# Reshaping a nanobody against a DUF5605 domain

The surface this nanobody covers combines strands, neighboring loops and one side of a helix, mixing hydrophobic side chains with charged ones and exposed backbone. It belongs to a DUF5605 domain-containing protein from the Terrabacteria group.

Target sequence: MNPEEVLWWSKGGKLTGSSPDRIAFLRRIVEESPGGVLDPLPSDWDVPCAGVKDDYYLYYFGFNQPKFRNMNRKAGIHYRVEIIDTWNMTVETLPGTYEGSFRIELPGTQYMAVRLTRAVS

Starting nanobody: EVQLVESGGGLVQTGDSLRLSCAASGSIISGSTAAWFRQAPGKQRELVARVWGNGNTHYADFAKVRFTISRDTAKQTVYLQMSSLRPEDTAVYYCAVFAGYRNYWGQGTQVTVSS

Backbone model:
Amino acid sequence: MNPEEVLWWSKGGKLTGSSPDRIAFLRRIVEESPGGVLDPLPSDWDVPCAGVKDDYYLYYFGFNQPKFRNMNRKAGIHYRVEIIDTWNMTVETLPGTYEGSFRIELPGTQYMAVRLTRAVS
Amino acid sequence: EVQLVESGGGLVQTGDSLRLSCAASGSIISGSTAAWFRQAPGKQRELVARVWGNGNTHYADFAKVRFTISRDTAKQTVYLQMSSLRPEDTAVYYCAVFAGYRNYWGQGTQVTVSS
């Protein structure tokens, strides 16, 4: 187990051998979270998840190389979905909103994250 | 501010091919994710094709056989080669580049496929 993957979110997270730019990138992700913190949540998979139930989910896939993930959320709650590449420091905001069961395509590389934010209106 | 400009759209007939180009006014293509989306009237914008920073690609089911995404980092340009066009491919096509926290979108180029 890579301890940084367990701890790299706000309450003890860090990247081993990280650059100042990557640290700033990760700090911004934490600061954008509700209340500026990342509290643990149960995950649909065997990967870390943090956020606020129903309102905000941030999944970190660590050394896994997912090509997709099927999300199963409550019907009637709409989410804005972001694909985060923590290694290359990119955030892709998917157009529109998603609810219920939906599939998120991923690059099949390590250190990816996915963020779901409850859409208002 | 870096801008994306799409070109290559137009009116074509069923079965025709088109090559869409998306030129970036700055150096944002290397290492970034680039994608093409499309939006038909009254529909949500949908993914057509994506090329990740590492070169891996993903295509929507309707595009897997007929469309190819590519990029040229030297020219800071993203391409969508479309073949065997059908009337249901009629839409405004948008280029997107995801670099850092910035999501860059073009203004779109109209593709109209007549029967």
């Amino acid at each position: 187990m890579n301890p940084e993957e367990v701890l790299w979110w706000s309450k003890g997270g860090k990247l081993t051998g990280s650059s100042p730019d990557r640290i700033a990138f990760l700090r911004r992700i934490v600061e954008e979270s509700p209340g500026g913190v990342l509290d643990p949540l149960p995950s649909d998979w065997d990967v870390p998840c943090a956020g606020v139930k129903d309102d905000y989910y941030l999944y970190y896939f660590g050394f896994n190389q997912p090509k997709f993930r099927n999300m199963n959320r409550k019907a009637g709650i709409h989410y804005r979905v972001e694909i985060i590449d923590t290694w290359n420091m990119t955030v892709e905001t998917l157009p529109g909103t998603y609810e219920g069961s939906f599939r998120i395509e991923l690059p099949g590389t390590q250190y990816m994250a996915v963020r779901l934010t409850r859409a208002v209106s | 501010e870096v801008q994306l400009v799409e070109s290559g759209g137009g009116l074509v007939q069923t079965g025709d091919s088109l090559r869409l180009s998306c030129a970036a006014s700055g150096s944002i293509i290397s290492g970034s994710t680039a994608a093409w989306f499309r939006q038909a009237p009254g529909k949500q914008r949908e993914l057509v094709a994506r090329v990740w920073g590492n070169g891996n690609t993903h295509y929507a089911d309707f595009a897997k056989v007929r469309f190819t995404i590519s990029r040229d980092t030297a020219k800071q340009t993203v391409y969508l080669q479309m073949s065997s066009l059908r009337p249901e491919d009629t839409a405004v096509y948008y280029c997107a580049v995801f670099a850092g926290y910035r999501n860059y979108w073009g203004q779109g180029t109209q593709v109209t496929v007549s029967s």

All structures and outcomes here are computed predictions, and none comes from an experiment. Residues are numbered sequentially along each chain, not by an antibody scheme. Each design is compared with the parent, the best design so far.

## R50N and Y101R

What happens when CDR2 loses an arginine and CDR3 gains one?

Result: The pair is computed to be strongly unfavorable. In the parent, R50 forms a salt bridge with target E92, while Y101 rests against target F25, R28 and V91 and hydrogen-bonds to the F25 backbone. The variant has no reliable placement, and either change could be responsible.

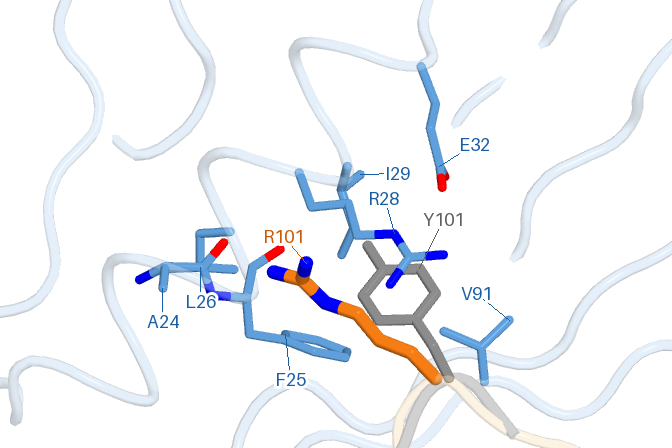
Y101R overlaid on the parent's pose near target F25, R28 and V91, with the old side chain gray, the new one orange and target residues blue. These views use one predicted model apiece and draw its polar contacts as dashes; some don't hold up in repeat predictions, and the text doesn't count them.

## R50K and N56M

How do lysine and methionine fare in CDR2?

Result: Together they are computed to be neutral. K50 keeps the salt bridge to target E92. M56 gives up asparagine's hydrogen bond to the target P107 backbone and only grazes target K67 and P107, while binder W52 loses target I83. The preserved charge pair may be why little changes.

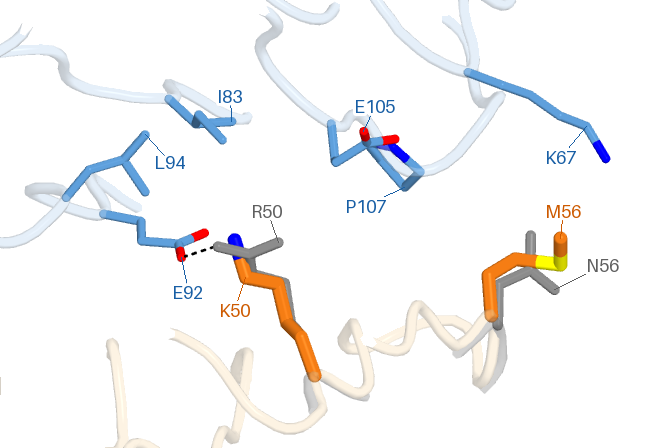
R50K and N56M with target K67, E92 and P107.

## G100A and Y101Q

Can CDR3 take alanine and glutamine side by side?

Result: This design is computed to be unfavorable. The parent's G100 makes a backbone-to-backbone hydrogen bond with target V91, and Y101 lays its ring against the helix. The variant's position is uncertain, so the added methyl and the missing ring cannot be judged separately.

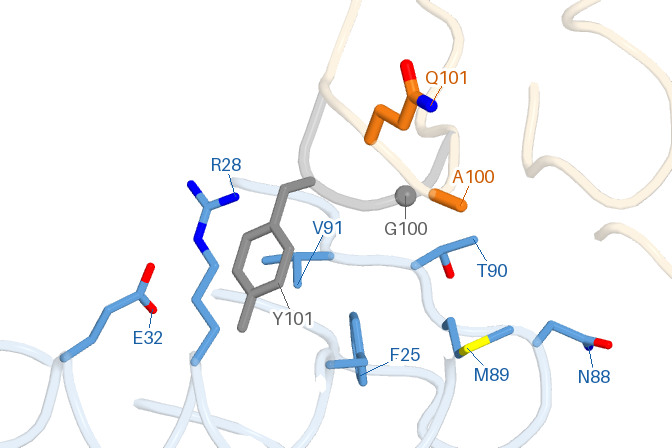
G100A and Y101Q overlaid on the parent's pose near target F25, R28 and V91.

## N103Y

What does an aromatic ring do later in CDR3?

Result: The change is computed to be unfavorable. N103 hydrogen-bonds to the backbone of target V91 and T93, and with tyrosine no dependable pose emerges. A compact amide probably fits this exposed strand backbone in a way a long ring cannot.

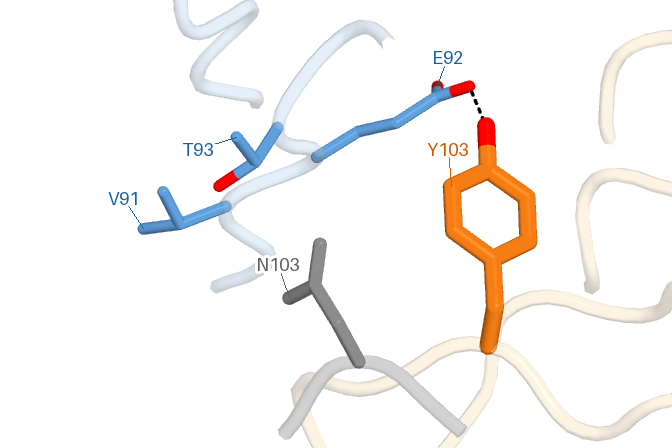
N103Y beside target V91, E92 and T93.

## Y101W

What follows from enlarging the ring at CDR3 position 101?

Result: Tryptophan is computed to be favorable, and this design becomes the parent. W101 still touches target F25, R28 and V91 and extends to I29 and E32. The broader coverage of the helix seems to outweigh losing tyrosine's hydrogen bond and the contact between binder W52 and target I83.

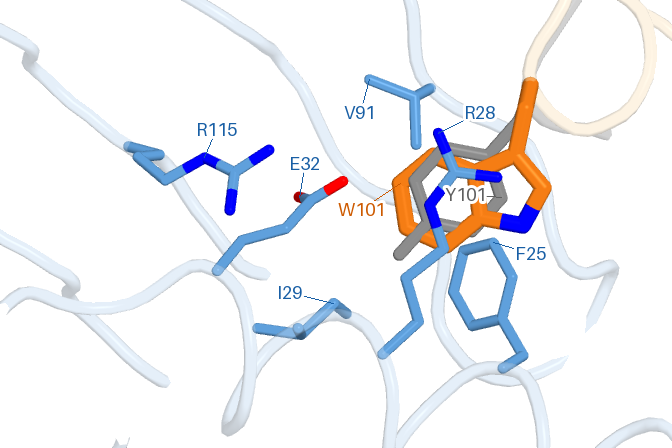
Y101W among target F25, R28, I29, E32 and V91.

## R50Y

Can tyrosine replace the arginine in CDR2?

Result: Here the swap is computed to be strongly unfavorable. R50 lies against target E92 and pairs with its charge. Tyrosine removes that salt bridge and puts a rigid ring in place of a flexible chain, and the binder finds no convincing position.

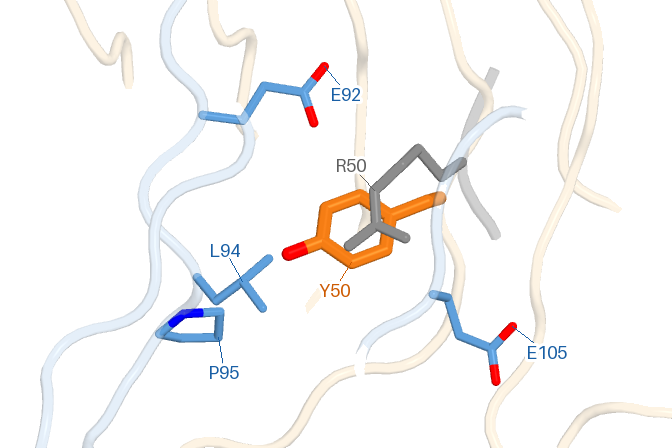
R50Y near target E92, L94 and E105.

## G100P

How does CDR3 respond when its glycine becomes proline?

Result: The effect is computed to be about neutral, so the parent stays. Proline lacks a backbone NH, and P100 loses the bond to target V91, merely brushing N88, M89 and T90. Binder W101 leaves target I29 and V91, and binder N103 lets go of target T93. Compensation may come from W101, which now touches target A24 and makes a backbone hydrogen bond with M89.

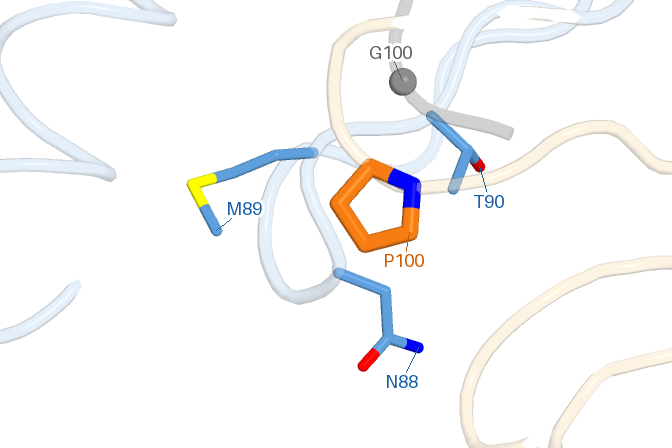
G100P next to target N88, M89 and T90.

## F98K

What if lysine replaces the phenylalanine in CDR3?

Result: It is computed to be unfavorable by a wide margin. F98 lies against target E92, and the lysine variant cannot be placed with confidence. Although a positive charge might seem to suit glutamate, the ring's flat surface probably matters more.

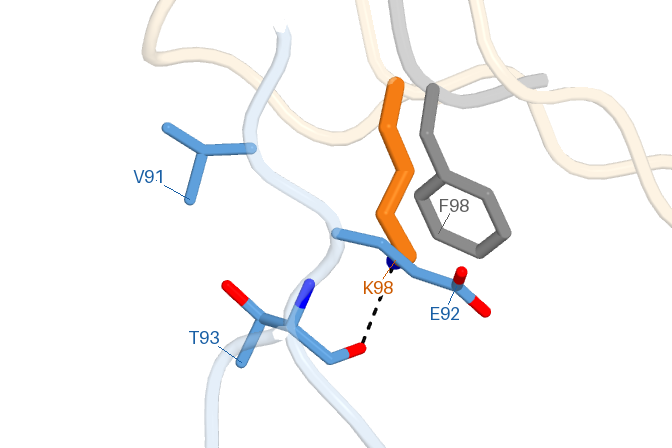
F98K beside target V91, E92 and T93.

## G53I

What comes of giving CDR2 position 53 a branched side chain?

Result: This change is computed to be strongly favorable and is carried forward. Glycine has no steady contact with the target, whereas I53 settles against target N88, and binder W52 regains target I83. Isoleucine plausibly fills unused space and steadies the loop.

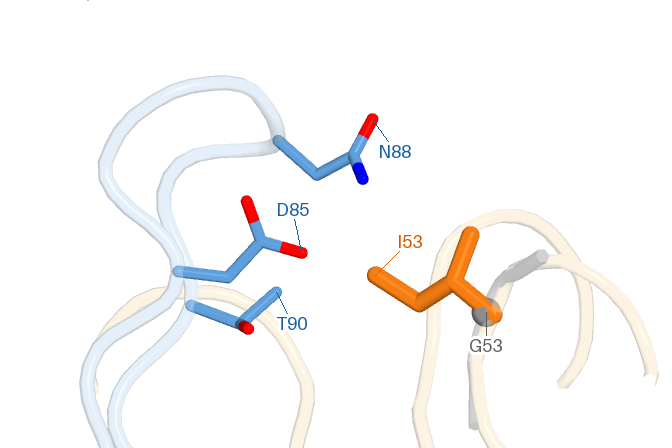
G53I with target D85, N88 and T90.

## F98G and G100S

How does CDR3 fare with glycine at 98 and serine at 100?

Result: The combination is computed to be very unfavorable. It strips away the ring that covers target E92 and alters the residue bonded to the target V91 backbone. No trustworthy pose remains to show which matters more.

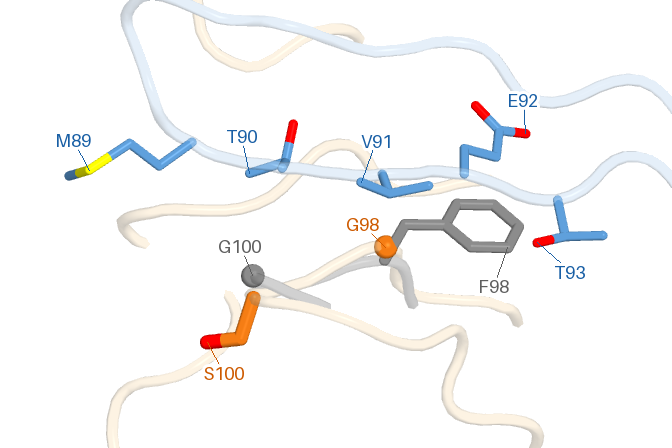
F98G and G100S along target M89 through T93.

## G100L

Is there room for leucine at CDR3 position 100?

Result: Leucine is computed to be strongly unfavorable. L100 touches target M89 but loses the backbone bond to V91. Binder W101 also leaves target V91, and binder N103 trades its bonds to the target V91 and T93 backbone for a different bond to T93. The bulk appears to pry the loop off the strand, without the replacement backbone bond seen with proline.

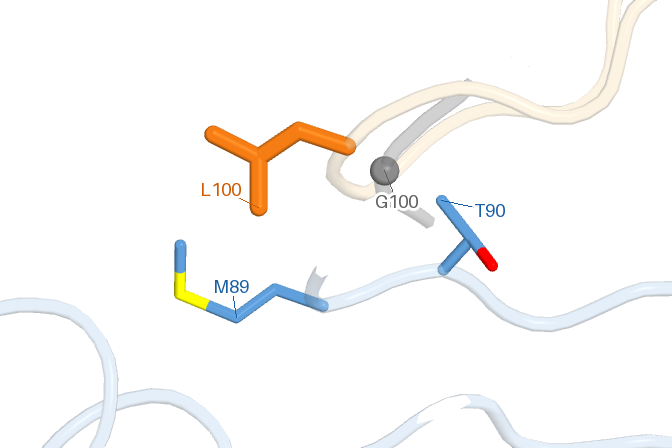
G100L beside target M89 and T90.

## R50Y with I53 in place

What does tyrosine at 50 do in the current parent?

Result: Again it is computed to be strongly unfavorable. The salt bridge to target E92 is gone and the pose is unresolved, so I53 does not make up for the change.

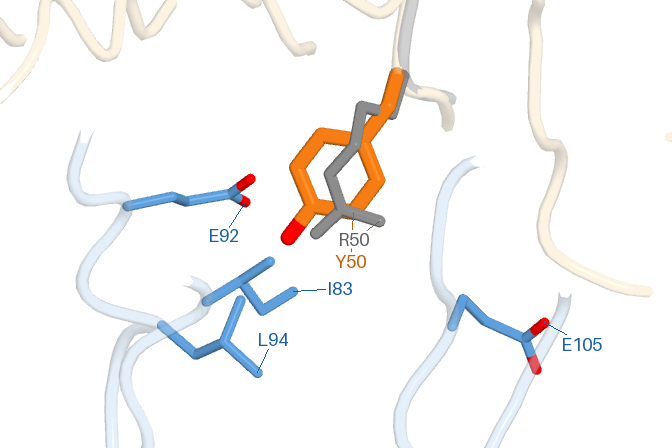
R50Y overlaid on the parent's pose near target I83, E92 and E105.

## R50Y and H58S

What if that tyrosine comes with serine at CDR2 position 58?

Result: The pair is computed to be favorable and defines the new parent. Y50 replaces the salt bridge with a hydrogen bond to target E92 and leans on both E92 and E105. Like histidine, S58 touches target E105, and it adds a hydrogen bond to the L106 backbone. In the framework, Q44 bonds to the target T97 backbone and L47 meets target E105, though binder W52 loses target I83.

Since R50Y alone is unfavorable in the same parent, its benefit depends on serine, which may make room for the ring. H58S is not tested alone.

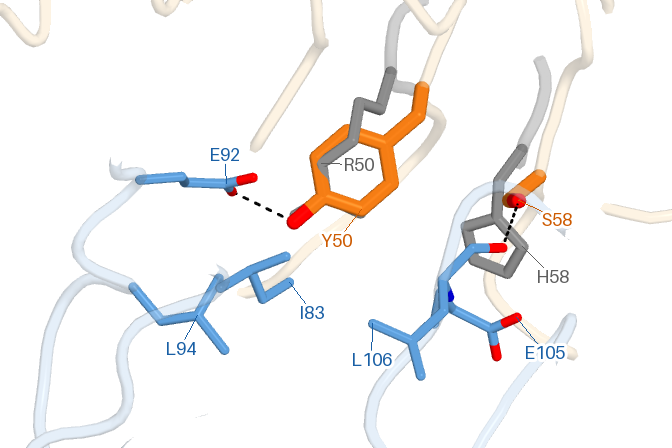
R50Y and H58S with target E92, E105 and L106.

## W52E and F98L

Can glutamate and leucine stand in for aromatic residues in CDR2 and CDR3?

Result: This design is computed to be highly unfavorable. In the parent, W52 spans target E105, L106 and P107, and F98 covers target E92. The variant lacks a reliable pose. Repulsion between the new glutamate and target E105 is possible, but the changes are not separated here.

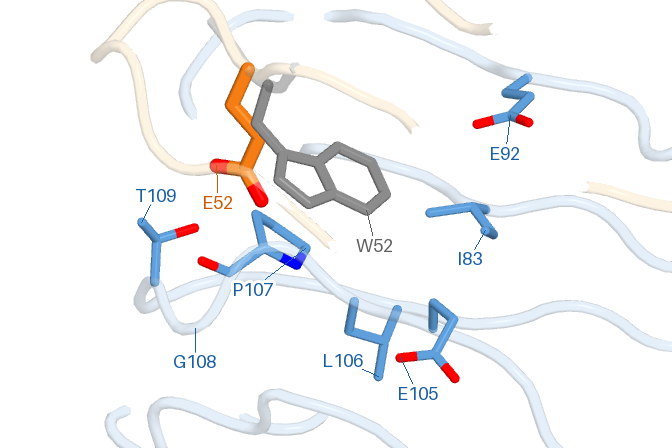
W52E overlaid on the parent's pose near target E105, L106 and P107.

## F98Y

What does adding a hydroxyl to the ring at 98 do?

Result: Tyrosine is computed to be unfavorable. Y98 sits against target E92 just as phenylalanine does, so the contacts do not explain the loss. Burying a hydroxyl without a bonding partner is one possible cost.

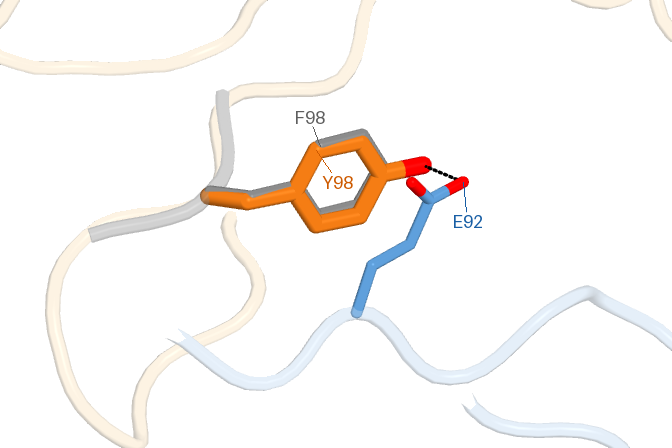
F98Y against target E92.

## N56Y

How does tyrosine fare at CDR2 position 56?

Result: It is computed to make little difference and is not kept. The hydrogen bond to the target P107 backbone gives way to a glancing touch on P107. As with methionine earlier, that bond appears dispensable.

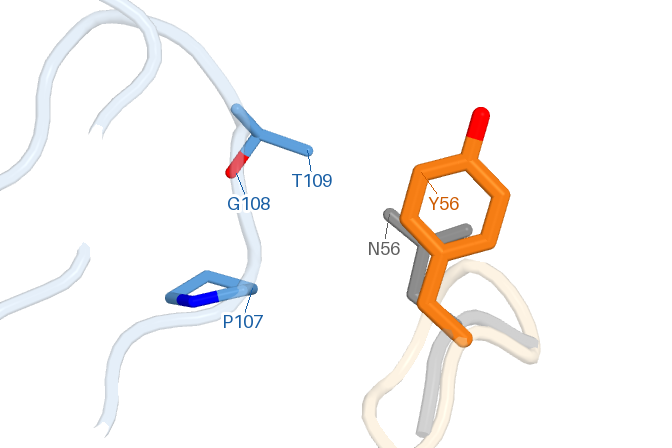
N56Y near target P107, G108 and T109.

## F98L

What does leucine at 98 do on its own?

Result: The change is computed to be unfavorable. L98 still touches target E92, so a lost contact is not the explanation. A branched side chain may fit there less closely than a flat ring.

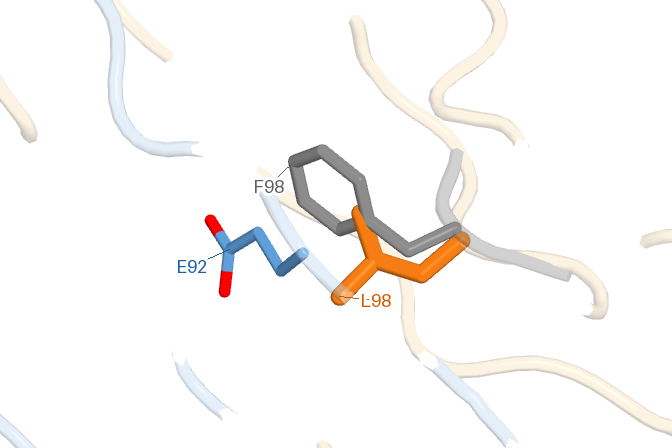
F98L against target E92.

## I53L

Does the branching of the side chain at 53 matter?

Result: The exchange is computed to be neutral, and isoleucine stays. L53 meets target N88 as I53 does, suggesting that hydrophobic bulk counts for more than exact shape.

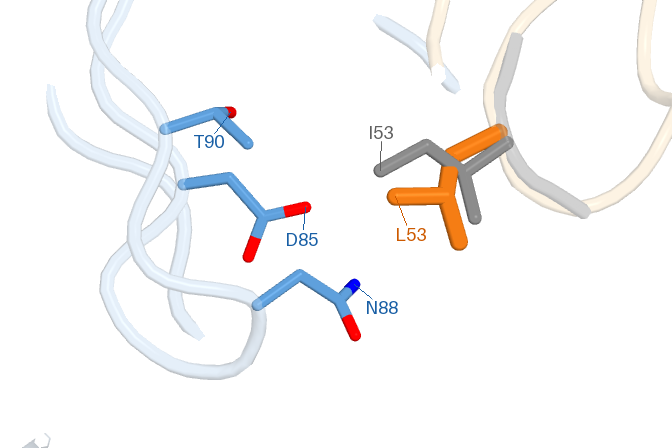
I53L with target D85, N88 and T90.

## W52R

Can arginine take the place of the CDR2 tryptophan?

Result: Arginine is computed to be strongly unfavorable. W52 covers target E105, L106 and P107, and without it the binder has no settled position. A possible charge pair with target E105 apparently cannot substitute for the broad ring.

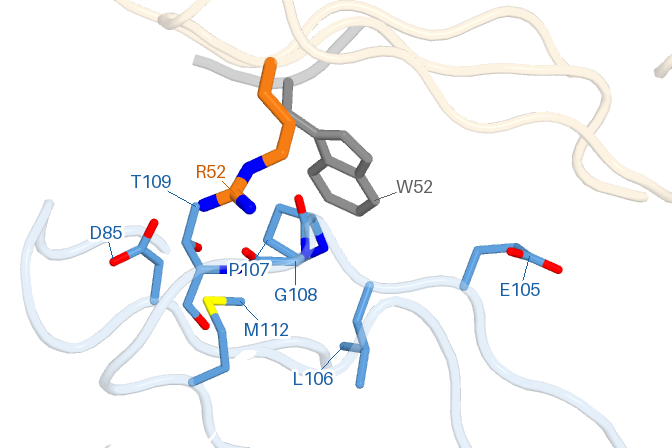
W52R overlaid on the parent's pose near target D85, E105, L106 and P107.

## The resulting nanobody

The best design overall carries R50Y, G53I, H58S and Y101W. It is computed to be much more favorable than the start, with a confidently predicted interface.

Final sequence: EVQLVESGGGLVQTGDSLRLSCAASGSIISGSTAAWFRQAPGKQRELVAYVWINGNTSYADFAKVRFTISRDTAKQTVYLQMSSLRPEDTAVYYCAVFAGWRNYWGQGTQVTVSS

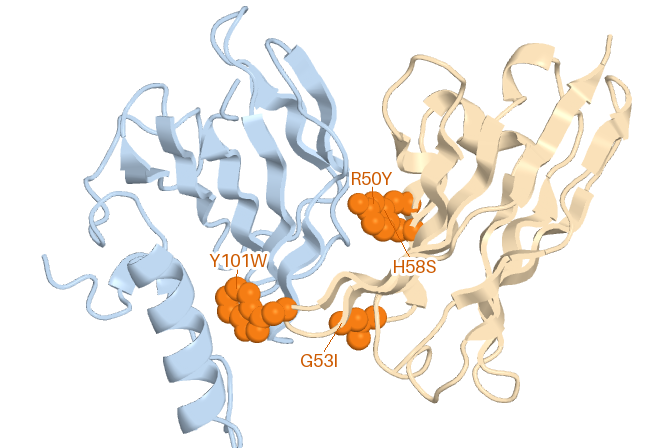
The final complex, with the target pale blue, the binder pale orange and side chains that differ from the start as orange spheres.

## What this target wants from a binder

The predictions favor broad rings at key binder positions: tryptophan at 101 against target F25, R28 and V91, tryptophan at 52 over target E105 through P107, and phenylalanine at 98 over target E92. They also favor isoleucine or leucine at 53 beside target N88.

Along the target strand, they favor preserving backbone hydrogen bonds, with binder G100 meeting V91 and binder N103 meeting V91 and T93. Proline at 100 is tolerated in the one setting tried. Target E92 accepts arginine or, apparently, lysine at binder position 50, but the preferred arrangement is tyrosine paired with serine at 58. Position 56 is permissive. Framework F37, R45 and W105 rest against target P95, though no design tests their importance.

The changes to avoid, by these predictions, are arginine at 52, lysine, leucine or tyrosine at 98, leucine at 100, tyrosine at 103, and tyrosine at 50 while histidine remains at 58.